# Fitting a nanobody to the surface of a BRCT domain-containing protein

A protein surface that mixes greasy side chains, exposed backbone and charged groups poses a difficult chemical problem. A binder has to cover the nonpolar parts while replacing the hydrogen bonds that the polar parts made with water. The site studied here, on a BRCT domain-containing protein from the Parcubacteria group, was such a surface, and the binder was a 126-residue nanobody. All structures and outcomes below were predicted by a model, and none came from an experiment.

Target sequence: MHIKPTDISKYFNKLSIEDLQRIEDIGPTVAASIYNWFHDAQNVKLLEKLDRSGVKVEVPRSHLTGDHPRGGRFQGKSFVLTGELESVTRDEAKEKIRALGGDVSSSVSKNTDYVVVGKNPGSKYDKAMELGVKIIDEKEFLRTIKD

Starting nanobody: QVQLQESGGGLVQAGGSLRLSCAASERSVSFLVMGWFRQGPGKEREFAAAILKYKGKPYYADSVKGRFTISRDNDKNTVYLQMNSLKPDDTAVYYCAADTTFNSKLVPLPSGYRYWGQGTQVTVSS

The predicted pose of the binder on its target:
Amino acid sequence: MHIKPTDISKYFNKLSIEDLQRIEDIGPTVAASIYNWFHDAQNVKLLEKLDRSGVKVEVPRSHLTGDHPRGGRFQGKSFVLTGELESVTRDEAKEKIRALGGDVSSSVSKNTDYVVVGKNPGSKYDKAMELGVKIIDEKEFLRTIKD
Amino acid sequence: QVQLQESGGGLVQAGGSLRLSCAASERSVSFLVMGWFRQGPGKEREFAAAILKYKGKPYYADSVKGRFTISRDNDKNTVYLQMNSLKPDDTAVYYCAADTTFNSKLVPLPSGYRYWGQGTQVTVSS
């Protein structure tokens, strides 16, 4: 898929510095730098010149499945952990989920997107089966966060 | 790609028993669910049984409940289907199926399983 350089400018001009900080690995200094770049008239004019010259920005289809600039891979996704994780601690798993924009809850509900299951899972595993919540094994979870 | 390999199919008289086995080619892949589907002559593929890695909870189609028993060996990434009191209607190609994820609402649906075997023929004669 191809988009115009001016579409990029229009998108980022609507984002605040706080909005930009929701993107993983973007802190206040970097967010301000991005914000200032897209609000600089000379840079906007550059993008307009590129647009008028027929330049297109190619967006890989794998990036079209989410709101890429608004958050990580797990933006808006709710997780519950159950059982004993072997490869990472529970705190490490929670940190990785949150870094990718996800939320970690202590209880399973119908709004839970994923239950990550380790060894000897407890009642949260049973609740996930009762409610029809998707359950993923620890190895599959770790494979998912590496991408 | 991980391959599932079925064995134990064959010809048996009505009332008899067979035991199917299915092993994964790679032990490094951890299947959260393993199970069996079957396709009879002129019929669509249908769910027979599935079993979970943790707590070993089995699921059965109504048509096989009480006659079939599913079990698994997690260390060998292998699932078994003990089929007793076989009827001519049980004649089918039996397919092993597995997935690294699980959703209880998808248990009877082929879309709940990413990995499939080639199938093994079970024929029950009257």
């Amino acid at each position: 898929m191809h988009i115009k350089p001016t579409d990029i400018s229009k998108y980022f001009n609507k984002l605040s510095i706080e909005d930009l900080q929701r993107i993983e690995d973007i802190g206040p200094t970097v967010a301000a730098s991005i914000y200032n770049w897209f609000h600089d008239a000379q840079n906007v004019k550059l993008l307009e010149k590129l647009d008028r010259s027929g330049v297109k920005v190619e967006v890989p289809r794998s990036h079209l499945t989410g709101d890429h600039p608004r958050g990580g891979r797990f933006q808006g996704k709710s997780f519950v952990l159950t059982g004993e994780l072997e490869s990472v601690t529970r705190d490490e798993a929670k940190e990785k989920i949150r870094a990718l924009g996800g939320d970690v809850s202590s209880s399973v509900s119908k709004n839970t997107d994923y239950v990550v299951v380790g060894k000897n899972p407890g009642s949260k595993y049973d609740k996930a089966m009762e409610l029809g919540v998707k359950i993923i094994d620890e190895k599959e979870f770790l494979r998912t966060i590496k991408d | 790609q991980v391959q599932l390999q079925e064995s134990g199919g064959g010809l048996v008289q009505a009332g008899g028993s067979l035991r199917l086995s299915c092993a994964a080619s790679e032990r490094s892949v951890s299947f959260l669910v393993m199970g069996w589907f079957r396709q009879g002559p002129g019929k669509e593929r249908e769910f027979a049984a599935a079993i979970l890695k943790y707590k070993g909870k089995p699921y059965y189609a109504d048509s096989v409940k009480g006659r079939f028993t599913i079990s698994r060996d997690n260390d060998k990434n292998t699932v078994y289907l003990q089929m007793n009191s076989l009827k001519p209607d049980d004649t089918a190609v039996y397919y092993c199926a597995a997935d690294t994820t699980f959703n209880s609402k998808l248990v009877p649906l082929p879309s709940g399983y990413r990995y499939w075997g080639q199938g093994t023929q079970v024929t029950v004669s009257s």

Residues are numbered sequentially along each chain, without an antibody numbering scheme. Every binder residue discussed is numbered 114 or lower, and every target residue 117 or higher. In each round, a script made one or two swaps in the baseline, meaning the best design so far.

## The binding loops around Tyr125 and Gly132

Round 1 made the swap L52P in the binder's second binding loop, CDR2, where Leu52 only grazed the target's Tyr125 and Met129. With L52P, the binder was predicted to hold the target far less firmly, and no reliable bound arrangement emerged. Since the leucine had made so little contact, the likely cause was proline's rigid backbone distorting the loop.

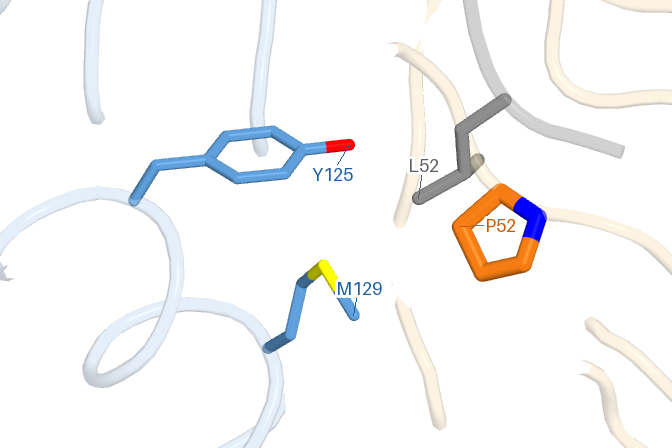
L52P near the target's Tyr125 and Met129, with the old side chain in gray, the new one in orange and target residues in blue. Each close-up shows one of several predicted models, with close polar atoms joined by dashes; the text goes by what most predictions agree on, which may be fewer bonds.

Round 2 combined L32R and K55Y. Leu32, in CDR1, lay against the target's Val117, Ile135 and Ile136. Lys55, in CDR2, rested on Pro121 and Tyr125, hydrogen-bonded to the Pro121 backbone and formed a salt bridge with Asp126. Predicted affinity fell steeply from the baseline, and the model could not place the binder with confidence. One swap put a charge on a greasy patch and the other removed a charge pair, so either could have been responsible.

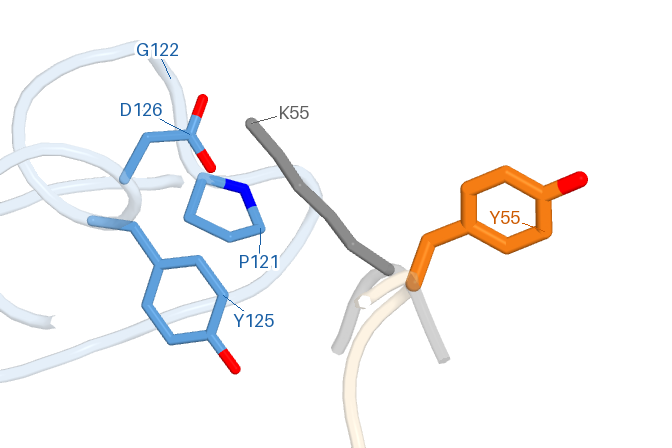
K55Y laid onto the earlier design's pose, beside the target's Pro121, Gly122, Tyr125 and Asp126.

Round 3 tested N103L in CDR3, where Asn103 hydrogen-bonded to the backbone of the target's Gly132. The swap weakened predicted binding. Leucine lay against Gly132, Val133 and Lys134, and the binder's Lys55 gained packing on Asp126. However, the hydrogen bond was gone, Ser104 lost its packing on Met129, and Lys105 came away from Gly132. Nonpolar contact seemed a poor substitute for a polar anchor that positioned this stretch of loop.

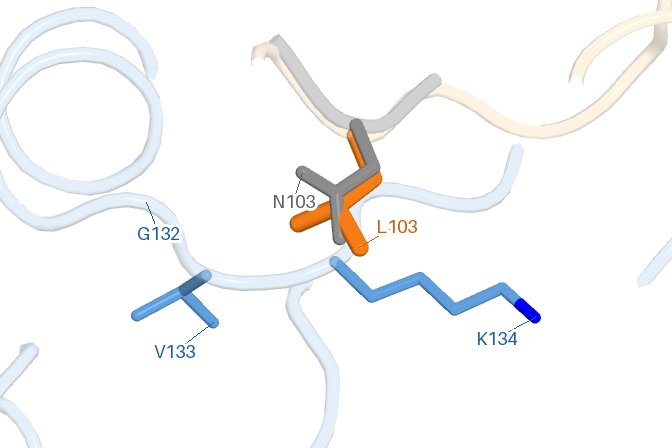
N103L by the target's Gly132, Val133 and Lys134, with the old binder laid onto the new pose.

Round 4 paired S30N with K55E. Ser30, in CDR1, hydrogen-bonded to the target's Asp137, while Lys55 touched Pro121 and Tyr125 and paired with Asp126. The prediction was that recognition would deteriorate badly, and no dependable pose was found. Glutamate facing Asp126 would turn attraction into repulsion, although the longer side chain at position 30 may also have contributed. The starting design remained the baseline.

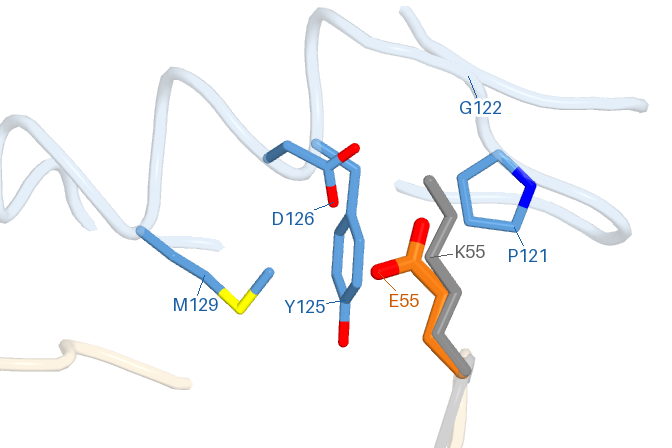
K55E laid onto the earlier design's pose, near the target's Pro121, Gly122, Tyr125, Asp126 and Met129.

## CDR3 across the target's helix and strand

Round 5 introduced T101V and F102Q. Thr101 sat against the target's Lys134 and Ile136. Phe102 touched Met129 and Ile135, and its backbone hydrogen-bonded to that of Ile135. With both swaps, the binder held the target more firmly in the model, and this design became the baseline.

Val101 kept threonine's partners, with a methyl replacing the hydroxyl. Gln102 retained both contacts with Ile135, left Met129 and hydrogen-bonded to Tyr125. Elsewhere, the binder's Leu52 settled onto Met129 and Tyr54 onto Asp137, while Leu32 lost Val117, Tyr54 lost Gly118, and Arg114 lost its salt bridge with Glu140. A greasier residue at 101 or a slimmer one at 102 may have helped, but the credit could not be divided.

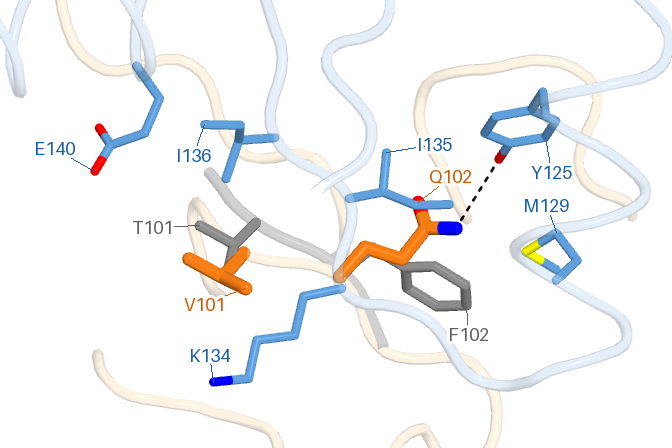
T101V and F102Q among the target's Tyr125, Met129, Lys134, Ile135, Ile136 and Glu140.

Round 6 made S104H in CDR3. Ser104 nestled against the target's Met129 and hydrogen-bonded to its backbone. Computed affinity declined from the baseline. Histidine still touched Met129 but made no such bond, suggesting that a polar group here had to sit on a short side chain to meet the backbone.

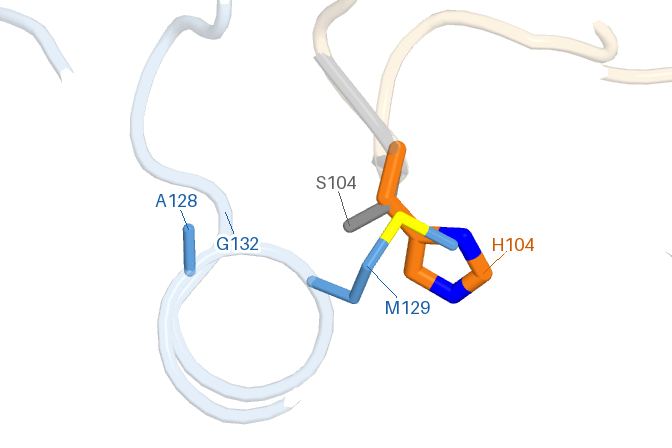
S104H beside the target's Ala128, Met129 and Gly132.

Round 7 replaced the same serine, with its two contacts to Met129, through S104L. This weakened modelled binding to the target. Leucine kept only the packing. The binder's Asn103 gained contact with Lys134 but lost its bond to Gly132, Lys105 also left Gly132, and Tyr54 left Pro121. The extra bulk probably displaced the loop, compounding the loss of the hydroxyl.

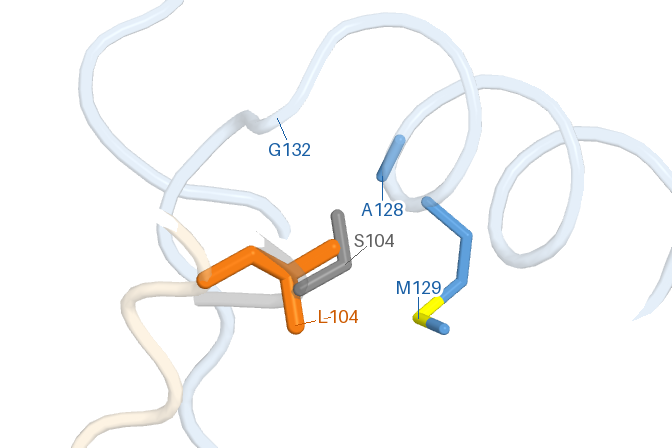
S104L beside the target's Ala128, Met129 and Gly132.

## The nonpolar patch and its borders

Round 8 tried L52S, at a point when the binder's Leu52 rested on the target's Met129. Recognition was predicted to deteriorate. Serine only brushed Tyr125, and Gln102 lost its packing on Ile135. Leucine apparently filled space over the methionine and helped to support the neighboring CDR3.

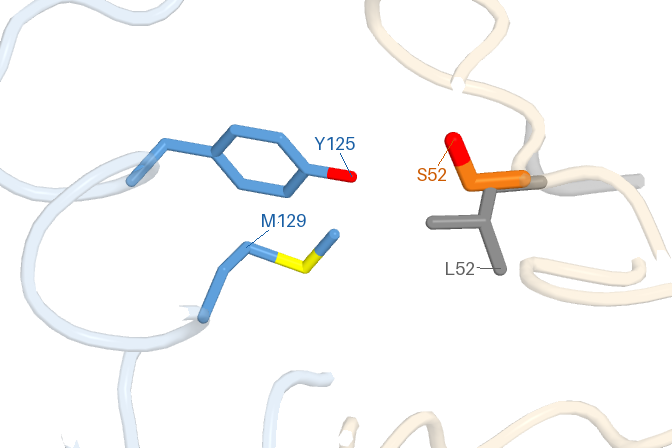
L52S near the target's Tyr125 and Met129.

Round 9 made L32R alone. In this baseline, the binder's Leu32 contacted the target's Ile135, Ile136 and Asp137. With arginine there, the predicted hold was far weaker, and no trustworthy complex formed. Although Asp137 offered an opposite charge nearby, a long, charged side chain probably could not be buried against two isoleucines. This swap might therefore have sufficed to explain round 2, leaving the effect of K55Y unknown.

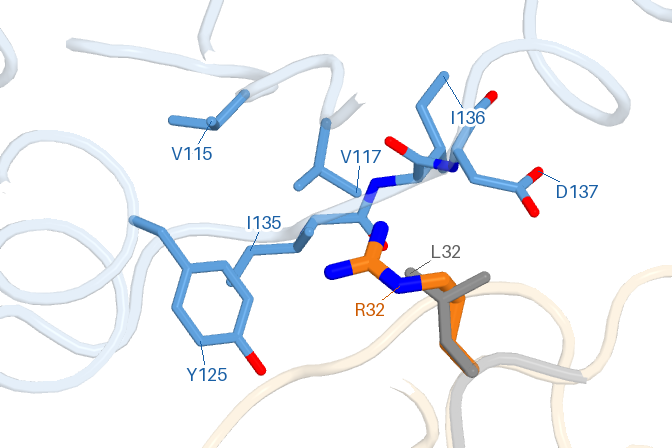
L32R laid onto the earlier design's pose, among the target's Val115, Val117, Tyr125, Ile135, Ile136 and Asp137.

Round 10 introduced V101E where the binder's valine lay on the target's Lys134 and Ile136. Predicted affinity dropped below the baseline. Glutamate kept both contacts and formed a salt bridge with Lys134, but it also came close to the negative Glu140. That repulsion, and the cost of stripping water from a charge beside Ile136, plausibly outweighed the new pairing.

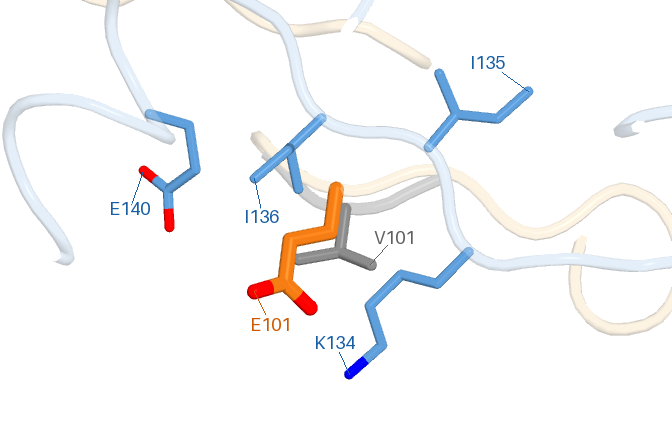
V101E with the target's Lys134, Ile135, Ile136 and Glu140.

Round 11 tested Q102P. The binder's Gln102 hydrogen-bonded to the target's Tyr125 and met Ile135 through both packing and a backbone bond. The swap greatly weakened computed binding and left the pose uncertain. Proline has no amide hydrogen and restricts the chain's shape, so it probably broke the backbone pairing that phenylalanine and glutamine had both maintained.

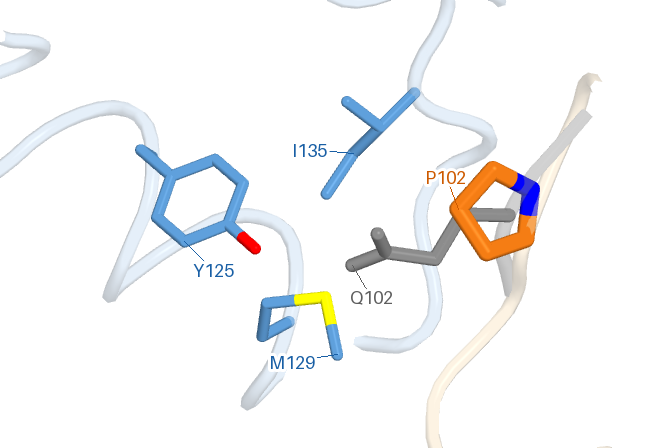
Q102P near the target's Tyr125, Met129 and Ile135.

## The rim of the site, from Pro121 to Glu140

Round 12 combined S28V and Y54R. Ser28, in CDR1, made a backbone hydrogen bond to the target's Lys139. Tyr54, in CDR2, spread across Val117, Pro121, Tyr125 and Asp137, with a backbone bond to Tyr125. Recognition was expected to suffer severely, and the model settled on no credible pose. Losing the broad aromatic ring was the likelier cause, since valine could in principle keep a backbone bond, but the swaps were not tested separately.

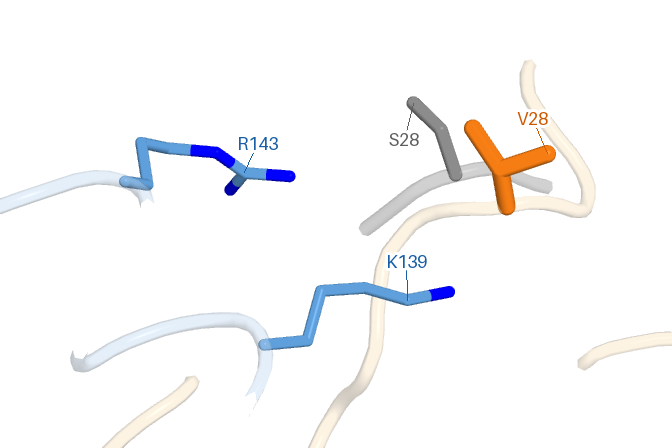
S28V laid onto the earlier design's pose, beside the target's Lys139 and Arg143.

Round 13 made S104F, replacing the serine that touched the target's Met129 and bonded to its backbone. With phenylalanine, the binder was predicted to hold the target much less firmly. The ring rested on Met129, but the hydrogen bond disappeared, as did the one from Asn103 to Gly132. Histidine, leucine and phenylalanine had all kept the packing and lost the serine's bond, which pointed to a need for a small hydrogen-bond donor.

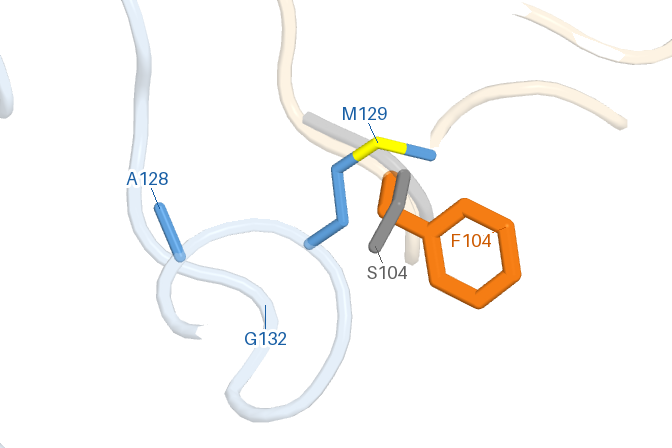
S104F beside the target's Ala128, Met129 and Gly132.

Round 14 paired L52Y with T100S. The binder's Leu52 lay on the target's Met129, and Thr100, in CDR3, lay against Glu140. Modelled affinity declined from the baseline. Tyr52 still contacted Met129, Ser100 traded packing for a hydrogen bond to Glu140, and Gln102 gained packing on Tyr125. Meanwhile, Tyr54 lost Asp137 and Asn103 lost its bond to Gly132. The larger ring may have crowded the loops, though the missing threonine methyl could also have mattered.

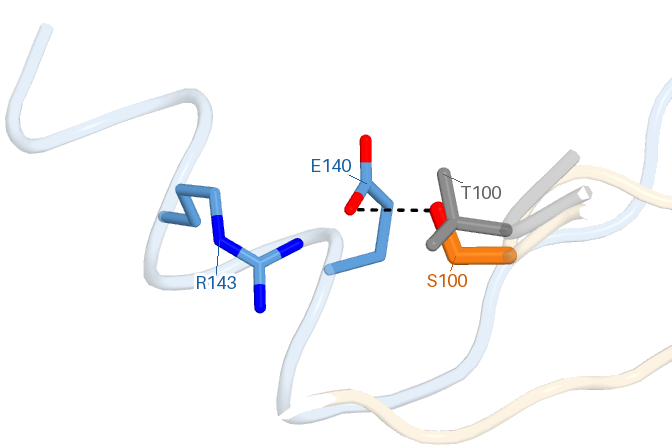
T100S near the target's Glu140 and Arg143.

Round 15 made Y54S, removing the binder's ring from Val117, Pro121, Tyr125 and Asp137 of the target. Predicted binding weakened sharply. Serine touched only Tyr125 and lacked the backbone bond to it. The binder's Lys53 also lost its salt bridge with Asp137, and Lys55 its packing on Tyr125. The tyrosine thus appeared both to cover the target and to hold the flanking lysines in position.

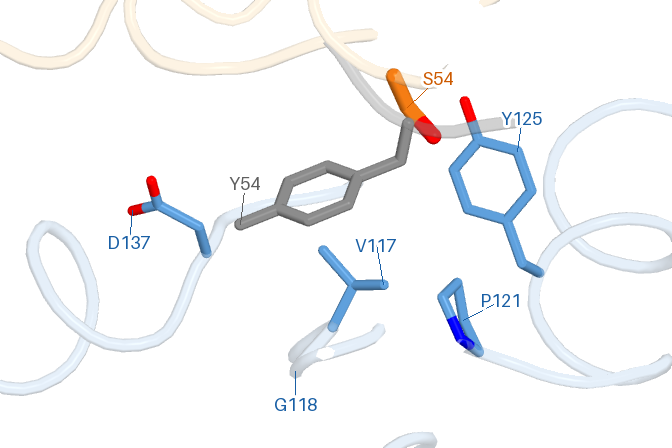
Y54S among the target's Val117, Gly118, Pro121, Tyr125 and Asp137.

## The strand at Ile135 and Ile136

Round 16 tested L32I, where the binder's leucine met the target's Ile135, Ile136 and Asp137. Recognition was predicted to improve, and the swap joined T101V and F102Q in the baseline. Isoleucine kept the two nonpolar partners and no longer touched Asp137. Its branch nearer the backbone may have fitted the patch better, though the contacts alone did not explain the gain.

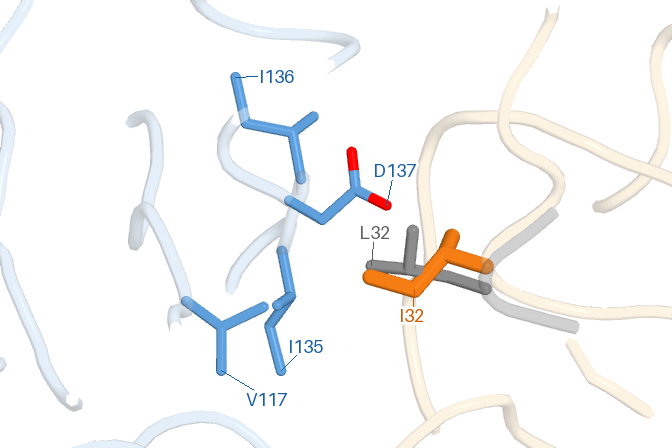
L32I with the target's Val117, Ile135, Ile136 and Asp137.

Round 17 tried V101I at the binder's contact with the target's Lys134 and Ile136. With isoleucine, the binder held the target about as firmly in the model, so the baseline kept valine. The partners were unchanged, suggesting that the additional carbon found little more to cover.

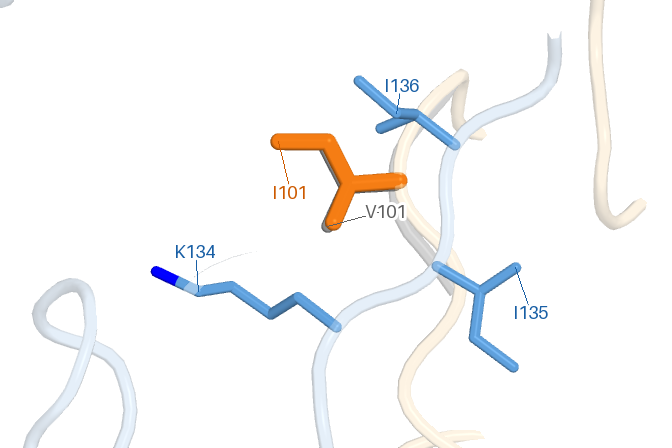
V101I by the target's Lys134, Ile135 and Ile136, with the old binder laid onto the new pose.

Round 18 made Q102L. The binder's glutamine bonded to the target's Tyr125, lay against Ile135 and paired with its backbone. Predicted affinity rose above the baseline, and the swap was kept. Leucine gave up the Tyr125 bond, preserved both Ile135 contacts and regained the packing on Met129 that phenylalanine had made. Covering the methionine with a nonpolar side chain was apparently worth more than glutamine's hydrogen bond.

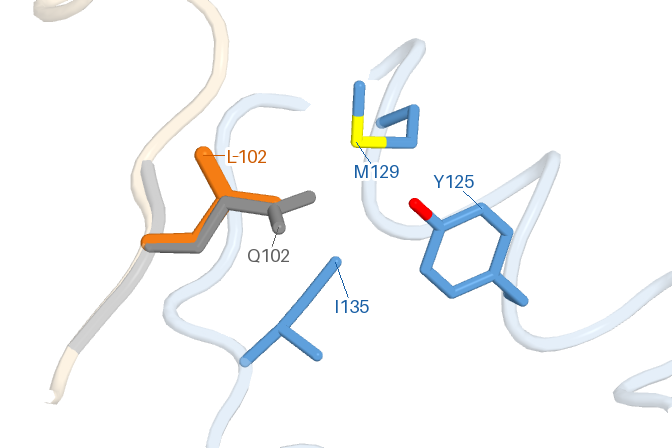
Q102L among the target's Tyr125, Met129 and Ile135.

## The whole interface

The best design overall came from round 18 and differed from the start by L32I, T101V and F102L. It was predicted to bind far better than the starting nanobody, with a confidently modelled interface.

Final nanobody: QVQLQESGGGLVQAGGSLRLSCAASERSVSFIVMGWFRQGPGKEREFAAAILKYKGKPYYADSVKGRFTISRDNDKNTVYLQMNSLKPDDTAVYYCAADTVLNSKLVPLPSGYRYWGQGTQVTVSS

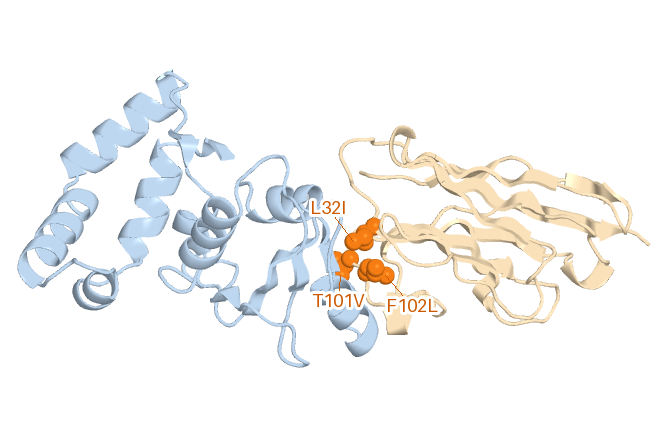
The final complex, with the target in pale blue, the binder in pale orange and the side chains that differ from the start as orange spheres.

For this target, the predictions favored medium-sized aliphatic side chains over the nonpolar center. The binder's Ile32 covered Ile135 and Ile136, valine or isoleucine at 101 lay on Lys134 and Ile136, and Leu52 and Leu102 shared Met129. Position 102 also needed a backbone able to pair with Ile135, and position 54 was best served by tyrosine's broad ring.

Around that center, the predictions favored compact polar residues, Asn103 and Ser104, bonded to the target's backbone at Gly132 and Met129. The best design also retained Lys53 and Ser30 opposite Asp137, Lys55 opposite Asp126, and Thr100 opposite Glu140, although none of these was varied alone.

The predictions argued against proline at binder positions 52 and 102, arginine at 32, glutamate at 101, leucine at 103, bulky residues at 104, and shrinking 52 or 54 to serine.